# A nanobody against the acyl carrier protein of Yersinia ruckeri

The surface that this nanobody covers on the acyl carrier protein of Yersinia ruckeri is mostly helical, with a few loop residues alongside. It mixes leucine, isoleucine, methionine and tryptophan side chains with several acidic ones. Every structure and every change in binding described here is computed, not measured.

Target sequence: MGTLTNNTVGDGIVVESSFDWFQRQLRLISISNPSEYRPESRLILDLHIDSLEMLELVIAVEKKTARPLADDIWLEWTTIKDVTDYLDLANAEPVR

Starting nanobody sequence: QVQLVESGGGLVQAGGSLRLACIASGRTSSIFAVAWFRQAPGKEREFVAAILWNSGSTYYGESVKGRFTISRDNAKNTVYLQMNRLKPEDTAVYFCAALDRPIPGLRERELYGFWGQGTQVTVSS

Computed backbone of the complex, before any changes:
Amino acid sequence: MGTLTNNTVGDGIVVESSFDWFQRQLRLISISNPSEYRPESRLILDLHIDSLEMLELVIAVEKKTARPLADDIWLEWTTIKDVTDYLDLANAEPVR
Amino acid sequence: QVQLVESGGGLVQAGGSLRLACIASGRTSSIFAVAWFRQAPGKEREFVAAILWNSGSTYYGESVKGRFTISRDNAKNTVYLQMNRLKPEDTAVYFCAALDRPIPGLRERELYGFWGQGTQVTVSS
């Protein structure tokens, strides 16, 4: 079962899932646009993201979380799930 | 383009230490990261440790963290793997590999384009 695209809060505000948000970034940034993205899709080996595209994605994630994204974190990513797990964790933690 | 030569392997008793060296030559300015992988008989290559060529940031596999240290000597284009408190399960052929692109997936052997021929480490019980 895939991740649902929208989360609705009680006053009608729609909250976009980390997966849907990141999928939008992939479609905006990557020349390679596969018909289907999955959490297990590998950024380099399956999606063929190059180094310039990866830096643009890192910048997009930094803007989304309003936090610096350390090289030690993103260099270990392999899949979409790794990115969305980071996004989910960052959104749950207050910015100091 | 990049050539890698490993050395320092051998036979050692459990609890002992070895230091492996990986000497890089050729277009070493293109190197982004150097990693060690190992392959025990009948198993797939597994990530051991990596170091970023310029910054010196280090990454370790869980089975070696705290026992192994990766380092780089900038003057010699050499990456070292100091292996302490060796166990029989550390027995493997150790390979040095280089990544020439600033991309994620430092633990993924398929992304490394340049490989040494390997050096045998045997830890006797």
């Amino acid at each position: 079962m895939g991740t649902l695209t929208n989360n609705t809060v009680g006053d009608g505000i729609v909250v976009e899932s980390s997966f849907d948000w990141f999928q939008r970034q992939l479609r905006l940034i990557s020349i390679s646009n596969p018909s289907e993205y999955r959490p297990e899709s590998r950024l380099i080996l399956d999606l063929h993201i190059d180094s310039l595209e990866m830096l643009e994605l890192v910048i997009a994630v930094e803007k989304k979380t309003a936090r610096p994204l350390a090289d030690d974190i993103w260099l270990e990513w392999t899949t979409i799930k790794d990115v969305t797990d980071y996004l989910d964790l960052a959104n749950a933690e207050p910015v100091r | 383009q990049v050539q890698l030569v490993e050395s320092g392997g051998g036979l050692v008793q459990a609890g002992g230490s070895l230091r492996l060296a990986c000497i890089a030559s050729g277009r070493t300015s293109s190197i982004f990261a150097v990693a060690w992988f190992r392959q025990a008989p009948g198993k797939e290559r597994e990530f051991v440790a990596a170091i970023l060529w310029n910054s010196g940031s280090t990454y370790y596999g869980e089975s070696v963290k705290g026992r192994f240290t990766i380092s780089r000597d900038n003057a010699k284009n050499t990456v070292y793997l100091q292996m302490n408190r060796l166990k029989p399960e550390d027995t493997a052929v150790y390979f040095c590999a280089a990544l020439d692109r600033p991309i994620p997936g430092l633990r993924e052997r398929e992304l490394y384009g340049f490989w040494g021929q390997g050096t045998q480490v045997t830890v006797s019980s």

Residues are numbered sequentially along each chain, not by an antibody scheme. In the starting model, the nanobody's CDR3 makes most of the contact, reaching target residues Ile44, Leu45, Ser51, Met54 and the stretch from Trp74 to Thr78. Binder Phe32 in CDR1 and Leu52 in CDR2 rest against target Leu75, and CDR2 also meets target Asp72 and Glu76. Each step mutates the running best, which at first is the starting design.

## CDR3 and the hydrophobic patch

Step 1 combines G105A and R107H in CDR3. Binder Gly105 forms backbone-to-backbone hydrogen bonds with target Leu75 and Trp77, and binder Arg107 makes a salt bridge with target Glu76. The double mutant is expected to be a far weaker binder than the running best, and it is dropped. It cannot be placed on the target with confidence. An added methyl group may crowd the closely paired backbones, and a mostly neutral histidine is a poor partner for glutamate, but this step cannot separate the two effects.

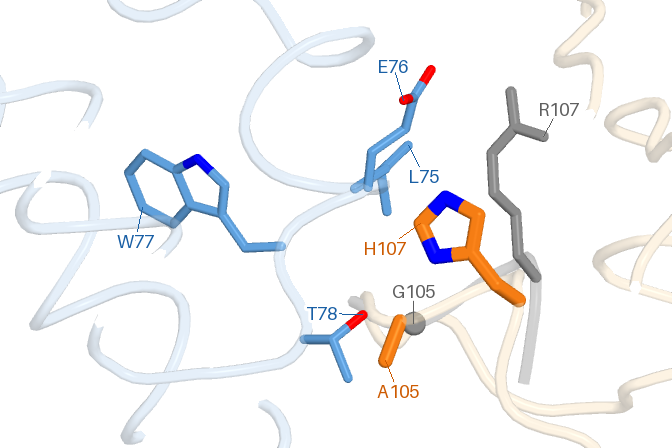
G105A and R107H beside target Leu75, Glu76, Trp77 and Thr78, with old side chains in gray, new ones in orange and target residues in blue. Dashes in these pictures mark polar contacts in a single prediction; some don't hold up in repeat predictions, and the text doesn't count them.

Step 2 is P104Y. Binder Pro104 sits among the nonpolar side chains of target Ile44, Met54, Trp74, Leu75 and Trp77. A much weaker binder is expected, so proline stays. No reliable bound arrangement emerges for the variant. The likely reason is size, since a site that fits the compact proline ring may have no room for a tyrosine.

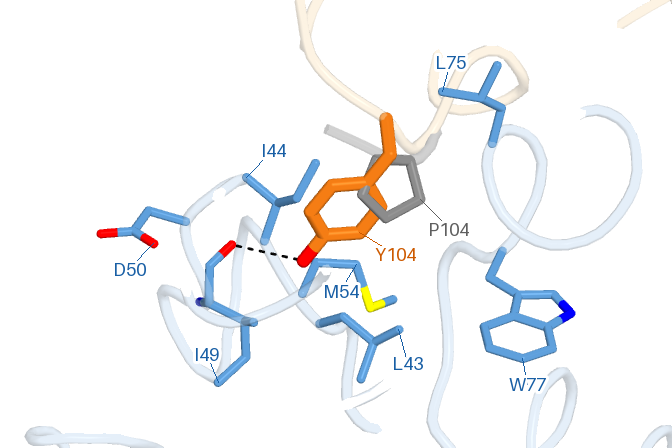
P104Y among target residues including Ile44, Met54, Leu75 and Trp77.

Step 3, I103M, changes the neighboring binder residue, which lies against target Ile44 and Ser51. This variant is expected to bind far more weakly and is set aside. Its position on the target is too uncertain to read contacts from. Methionine is also hydrophobic, so the trouble may lie in shape: a longer, unbranched chain could disturb how the loop settles.

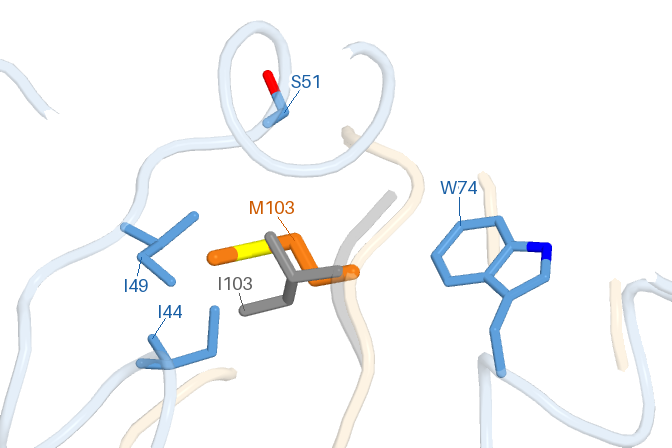
I103M with target Ile44, Ile49, Ser51 and Trp74.

Step 4, I103G, removes the same side chain from its place against target Ile44 and Ser51. The expectation is a weaker binder, and the running best is unchanged. Binder Gly103 only grazes target Trp74 and Leu75. In this version of the loop, it seems that nothing makes up for the packing that isoleucine provides.

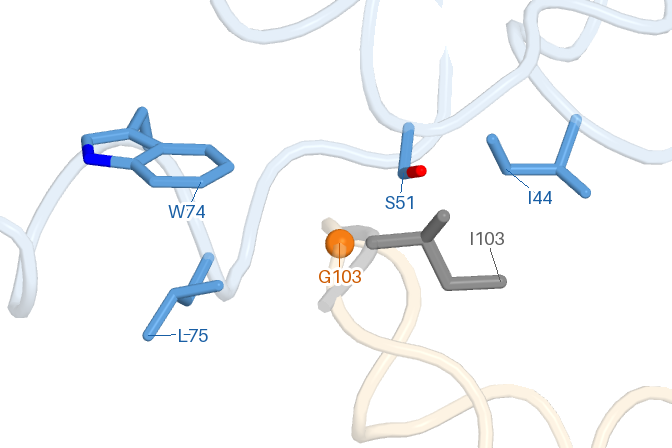
I103G with target Ile44, Ser51, Trp74 and Leu75.

## The acidic edge and the Leu45 flank

Step 5 pairs Y59K in CDR2 with G105D in CDR3. Binder Tyr59 hydrogen-bonds to target Asp72 and lies against both Asp72 and Glu76, while binder Gly105 pairs with the backbone of target Leu75 and Trp77. Together the mutations are expected to give a much weaker binder, and neither is kept. The model finds no dependable pose. Aspartate would bring bulk and negative charge to a tight backbone contact near target Glu76, though this pair alone does not show which mutation does the damage.

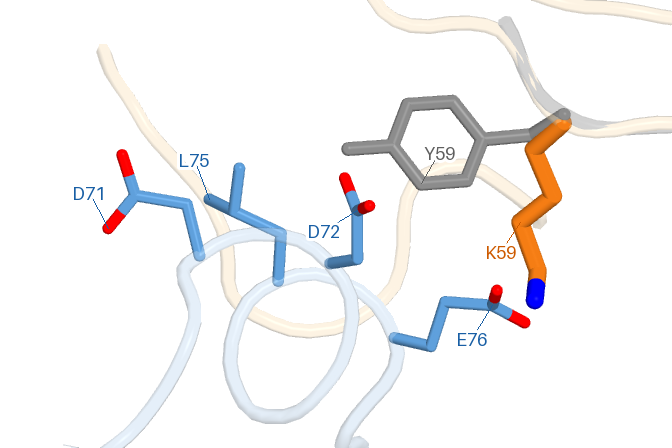
Y59K, with the variant laid onto the earlier design's pose, near target Asp71, Asp72, Leu75 and Glu76.

Step 6 makes L111Y, further along CDR3, where the binder's leucine leans on target Ile44 and Leu45. The result is expected to be a far weaker binder, so leucine remains. The complex is too uncertain to assign contacts to the tyrosine. Plausibly, its longer, flat ring and polar hydroxyl cannot nest against these branched aliphatic side chains as leucine does.

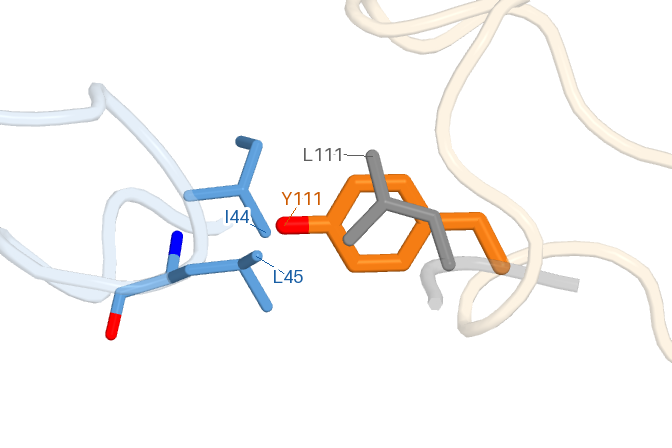
L111Y next to target Ile44 and Leu45.

Step 7 is Y59K alone, replacing the tyrosine that contacts target Asp72 and Glu76. It is expected to be a weaker binder and is not carried forward. Binder Lys59 still touches both acidic residues, hydrogen-bonds to the backbone of Asp72 and forms a salt bridge with Glu76. These contacts look favorable and do not explain the loss, although exposed salt bridges often gain little over contact with water. The drop is smaller than in step 5, which suggests that G105D adds harm of its own there.

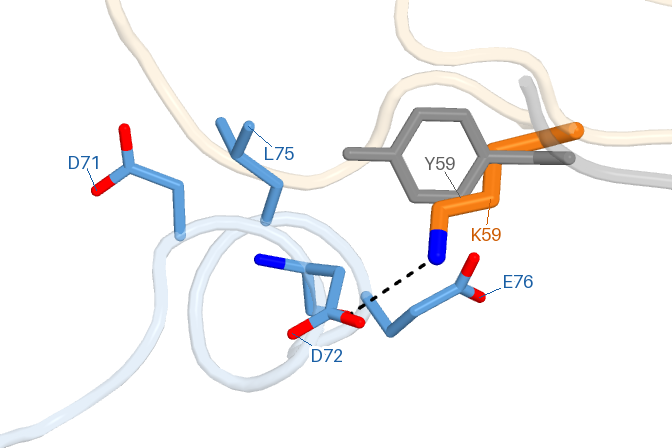
Y59K with target Asp71, Asp72, Leu75 and Glu76.

Step 8, S57G, trims a CDR2 serine that only brushes target Asp72. Binding is expected to stay about the same, and the running best keeps its serine. Binder Gly57 has no lasting contact with the target, so the serine side chain probably contributes little.

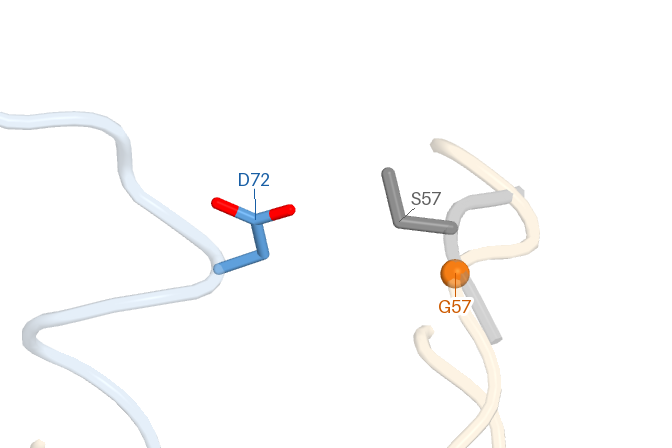
S57G near target Asp72.

## CDR3 from the Ser51 side to the Leu45 flank

Step 9 introduces P102M at a CDR3 proline that rests on target Ser51. This variant is expected to be a stronger binder, and it becomes the running best. Binder Met102 hydrogen-bonds through its backbone to target Ser51 and reaches target Trp74. Replacing proline frees a backbone NH and loosens the loop, while methionine's flexible, sulfur-containing chain suits an aromatic neighbor. Either feature may account for the gain.

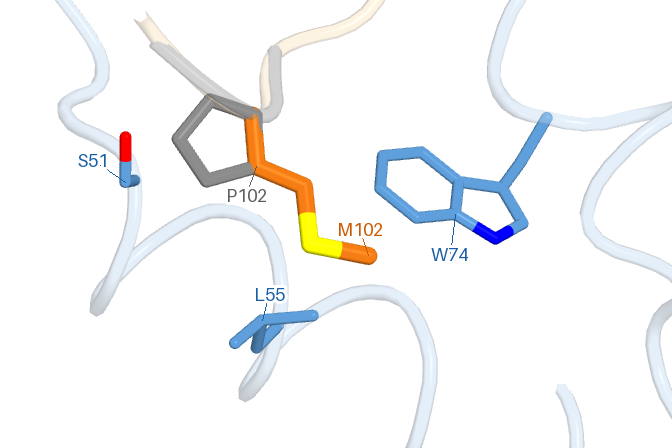
P102M with target Ser51, Leu55 and Trp74.

Step 10 makes P104S in the design that now carries Met102. The proline being replaced contacts target Ile44, Met54, Trp74, Leu75 and Trp77. A weaker binder is expected, and the mutation is discarded. Binder Ser104 loses Ile44 but keeps the other partners and adds a hydrogen bond to the backbone of Trp77, while binder Ile103 picks up target Asp50. The new contacts apparently do not repay the loss of a rigid, nonpolar ring in these hydrophobic surroundings.

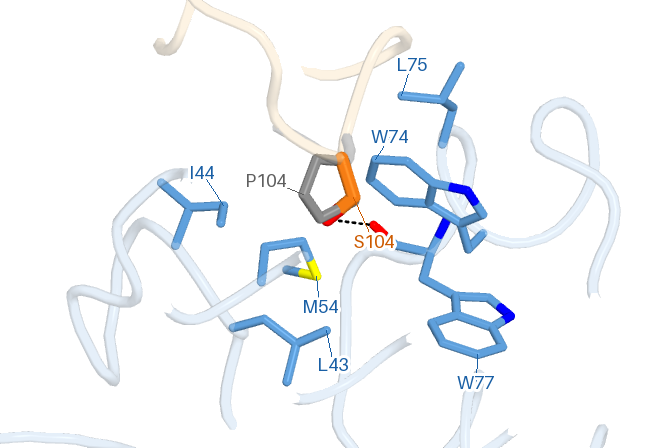
P104S among target Leu43, Ile44, Met54, Trp74, Leu75 and Trp77.

Step 11 applies L111Y to the Met102 design, replacing the leucine that lies on target Ile44 and Leu45. As in step 6, the variant is expected to bind far more weakly, and it is dropped. Again no trustworthy complex is obtained. The same result in two backgrounds points to a local misfit of tyrosine.

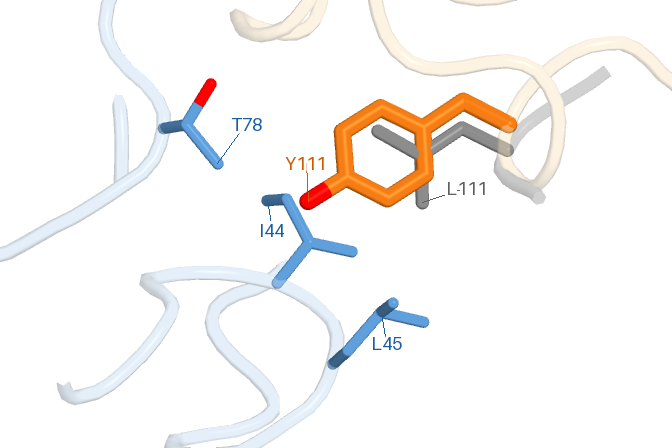
L111Y with target Ile44, Leu45 and Thr78.

## Along the target from Asp71 to Trp77

Step 12 combines S57L and Y59N in CDR2. Binder Ser57 scarcely reaches target Asp72, whereas binder Tyr59 hydrogen-bonds to it and lies against both it and target Glu76. The pair is expected to make a stronger binder, and both mutations join Met102 in the running best. Binder Leu57 now rests on target Asp71 and Asp72, and binder Asn59 touches and hydrogen-bonds to target Glu76. Leucine may cover the carbon portions of the aspartates while asparagine offers glutamate a neutral donor, but the gain cannot be assigned to either alone.

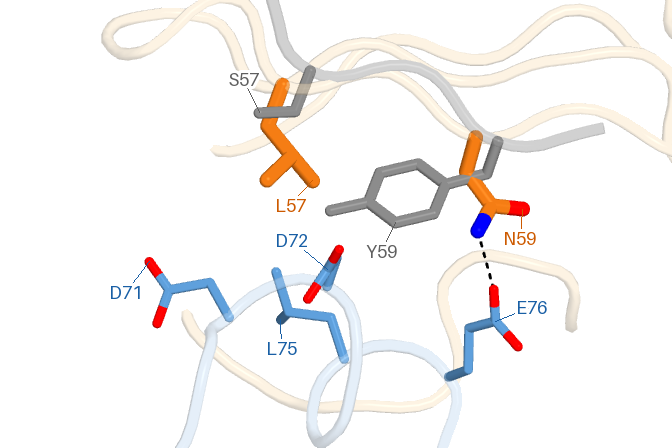
S57L and Y59N with target Asp71, Asp72, Leu75 and Glu76.

Step 13 is L106I in CDR3. Binder Leu106 lies against target Leu75, and their backbones share a hydrogen bond. The variant is expected to be neither a stronger nor a weaker binder, so leucine is retained. Binder Ile106 makes the same contacts, probably because the hydrogen bond belongs to the main chain and the two side chains are alike in size and hydrophobicity.

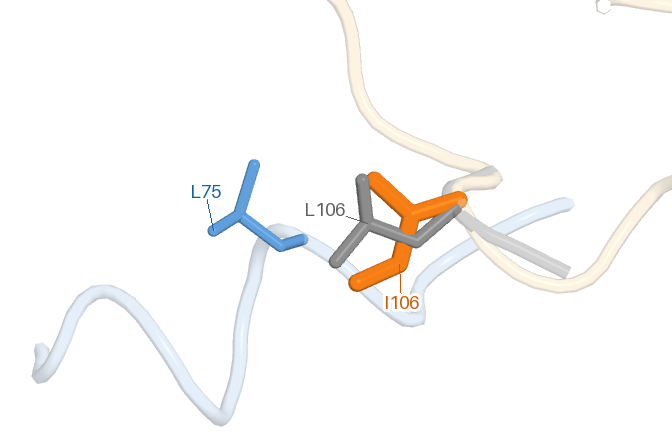
L106I beside target Leu75.

Step 14, G105Q, puts a side chain on the binder glycine that hydrogen-bonds to the backbone of target Leu75 and Trp77. The expected outcome is a far weaker binder, and glycine stays. No convincing bound pose is found. This single mutation isolates position 105 and agrees with steps 1 and 5. The likely explanation is that the backbone pairing leaves no space for a side chain, or needs a conformation that glycine adopts most easily.

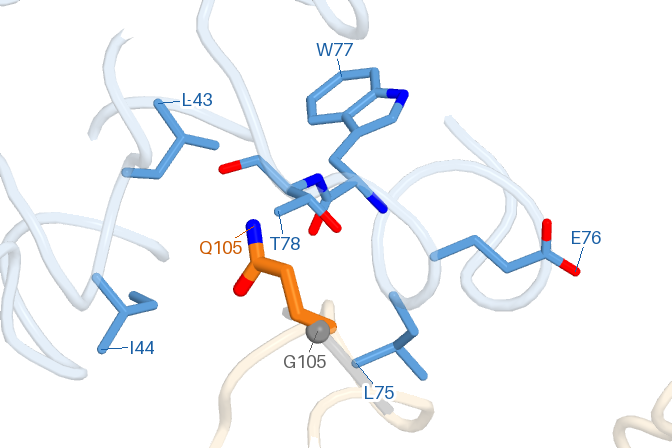
G105Q, with the variant laid onto the earlier design's pose, near target residues including Leu75, Glu76, Trp77 and Thr78.

Step 15 joins N59V with L106I. Binder Asn59 touches and hydrogen-bonds to target Glu76, and binder Leu106 holds target Leu75 through packing and a backbone hydrogen bond. An about equally strong binder is expected, and neither mutation is adopted. Binder Val59 makes only glancing contact with Glu76, binder Arg107 now packs against that glutamate, and binder Ile106 preserves the contacts with Leu75. Since L106I alone changes little, the Asn59 hydrogen bond appears dispensable, perhaps because Arg107 compensates.

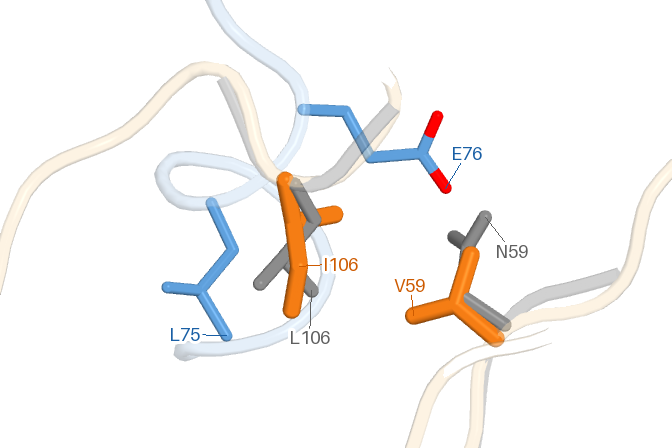
N59V and L106I with target Leu75 and Glu76.

## CDR3 beside Ile44 and Ser51

Step 16 makes I103G in the running best that carries Leu57, Asn59 and Met102. Binder Ile103 lies against target Ile44 and Ser51. Here the variant is expected to be a stronger binder, and it becomes the running best. Binder Gly103 only skims target Trp74 and Leu75, as in step 4, but now binder Met102 gains packing against target Ser51 and Leu55. Glycine probably gives methionine the room or flexibility to settle further onto the target, which the original Pro102 could not exploit. That would explain why one mutation has opposite outcomes, although the two backgrounds also differ in CDR2.

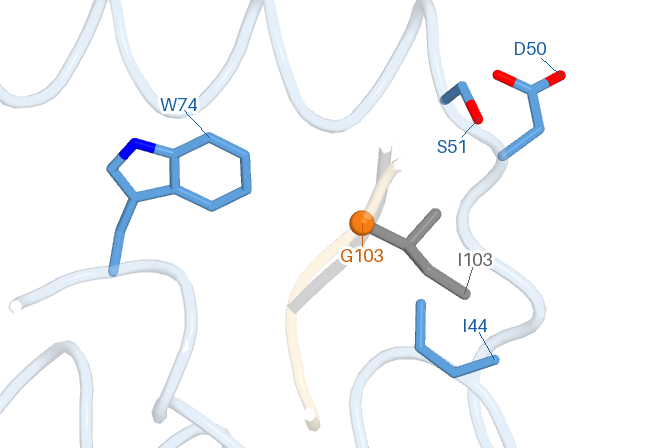
I103G with target Ile44, Asp50, Ser51 and Trp74.

## The whole interface

The best design overall comes from step 16 and carries S57L, Y59N, P102M and I103G. It is expected to be a far stronger binder than the starting nanobody, and its interface is modelled with confidence.

Final nanobody sequence: QVQLVESGGGLVQAGGSLRLACIASGRTSSIFAVAWFRQAPGKEREFVAAILWNSGLTNYGESVKGRFTISRDNAKNTVYLQMNRLKPEDTAVYFCAALDRMGPGLRERELYGFWGQGTQVTVSS

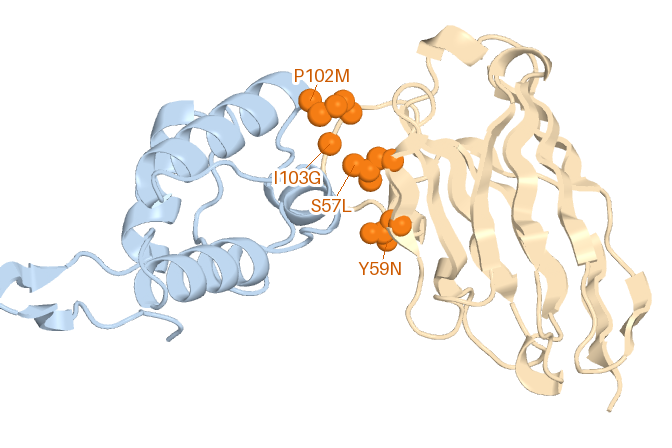
The whole final complex, with the target in pale blue, the binder in pale orange and the side chains that differ from the start as orange spheres.

The predictions favor a binder whose CDR3 fits closely against the target's hydrophobic patch and pairs with its backbone. That means a compact proline at binder position 104, glycine at 105, and leucine or isoleucine at 106. Binder Leu111 covers target Ile44 and Leu45. Methionine is favored at 102, especially with glycine at 103, where it reaches target Ser51, Leu55 and Trp74.

At the acidic edge, the predictions favor binder Leu57 together with a small neutral residue at 59, either asparagine or valine. The final model also has binder Phe32 and Leu52 on target Leu75, and salt bridges from binder Arg107 to target Glu76 and from binder Glu110 to target Arg42, though no step tests these individually.

The predictions argue against adding a side chain at binder position 105, placing tyrosine at 104 or 111, and using serine at 104, methionine at 103 or lysine at 59. On this surface, they reward a close fit more consistently than an added hydrogen bond or salt bridge.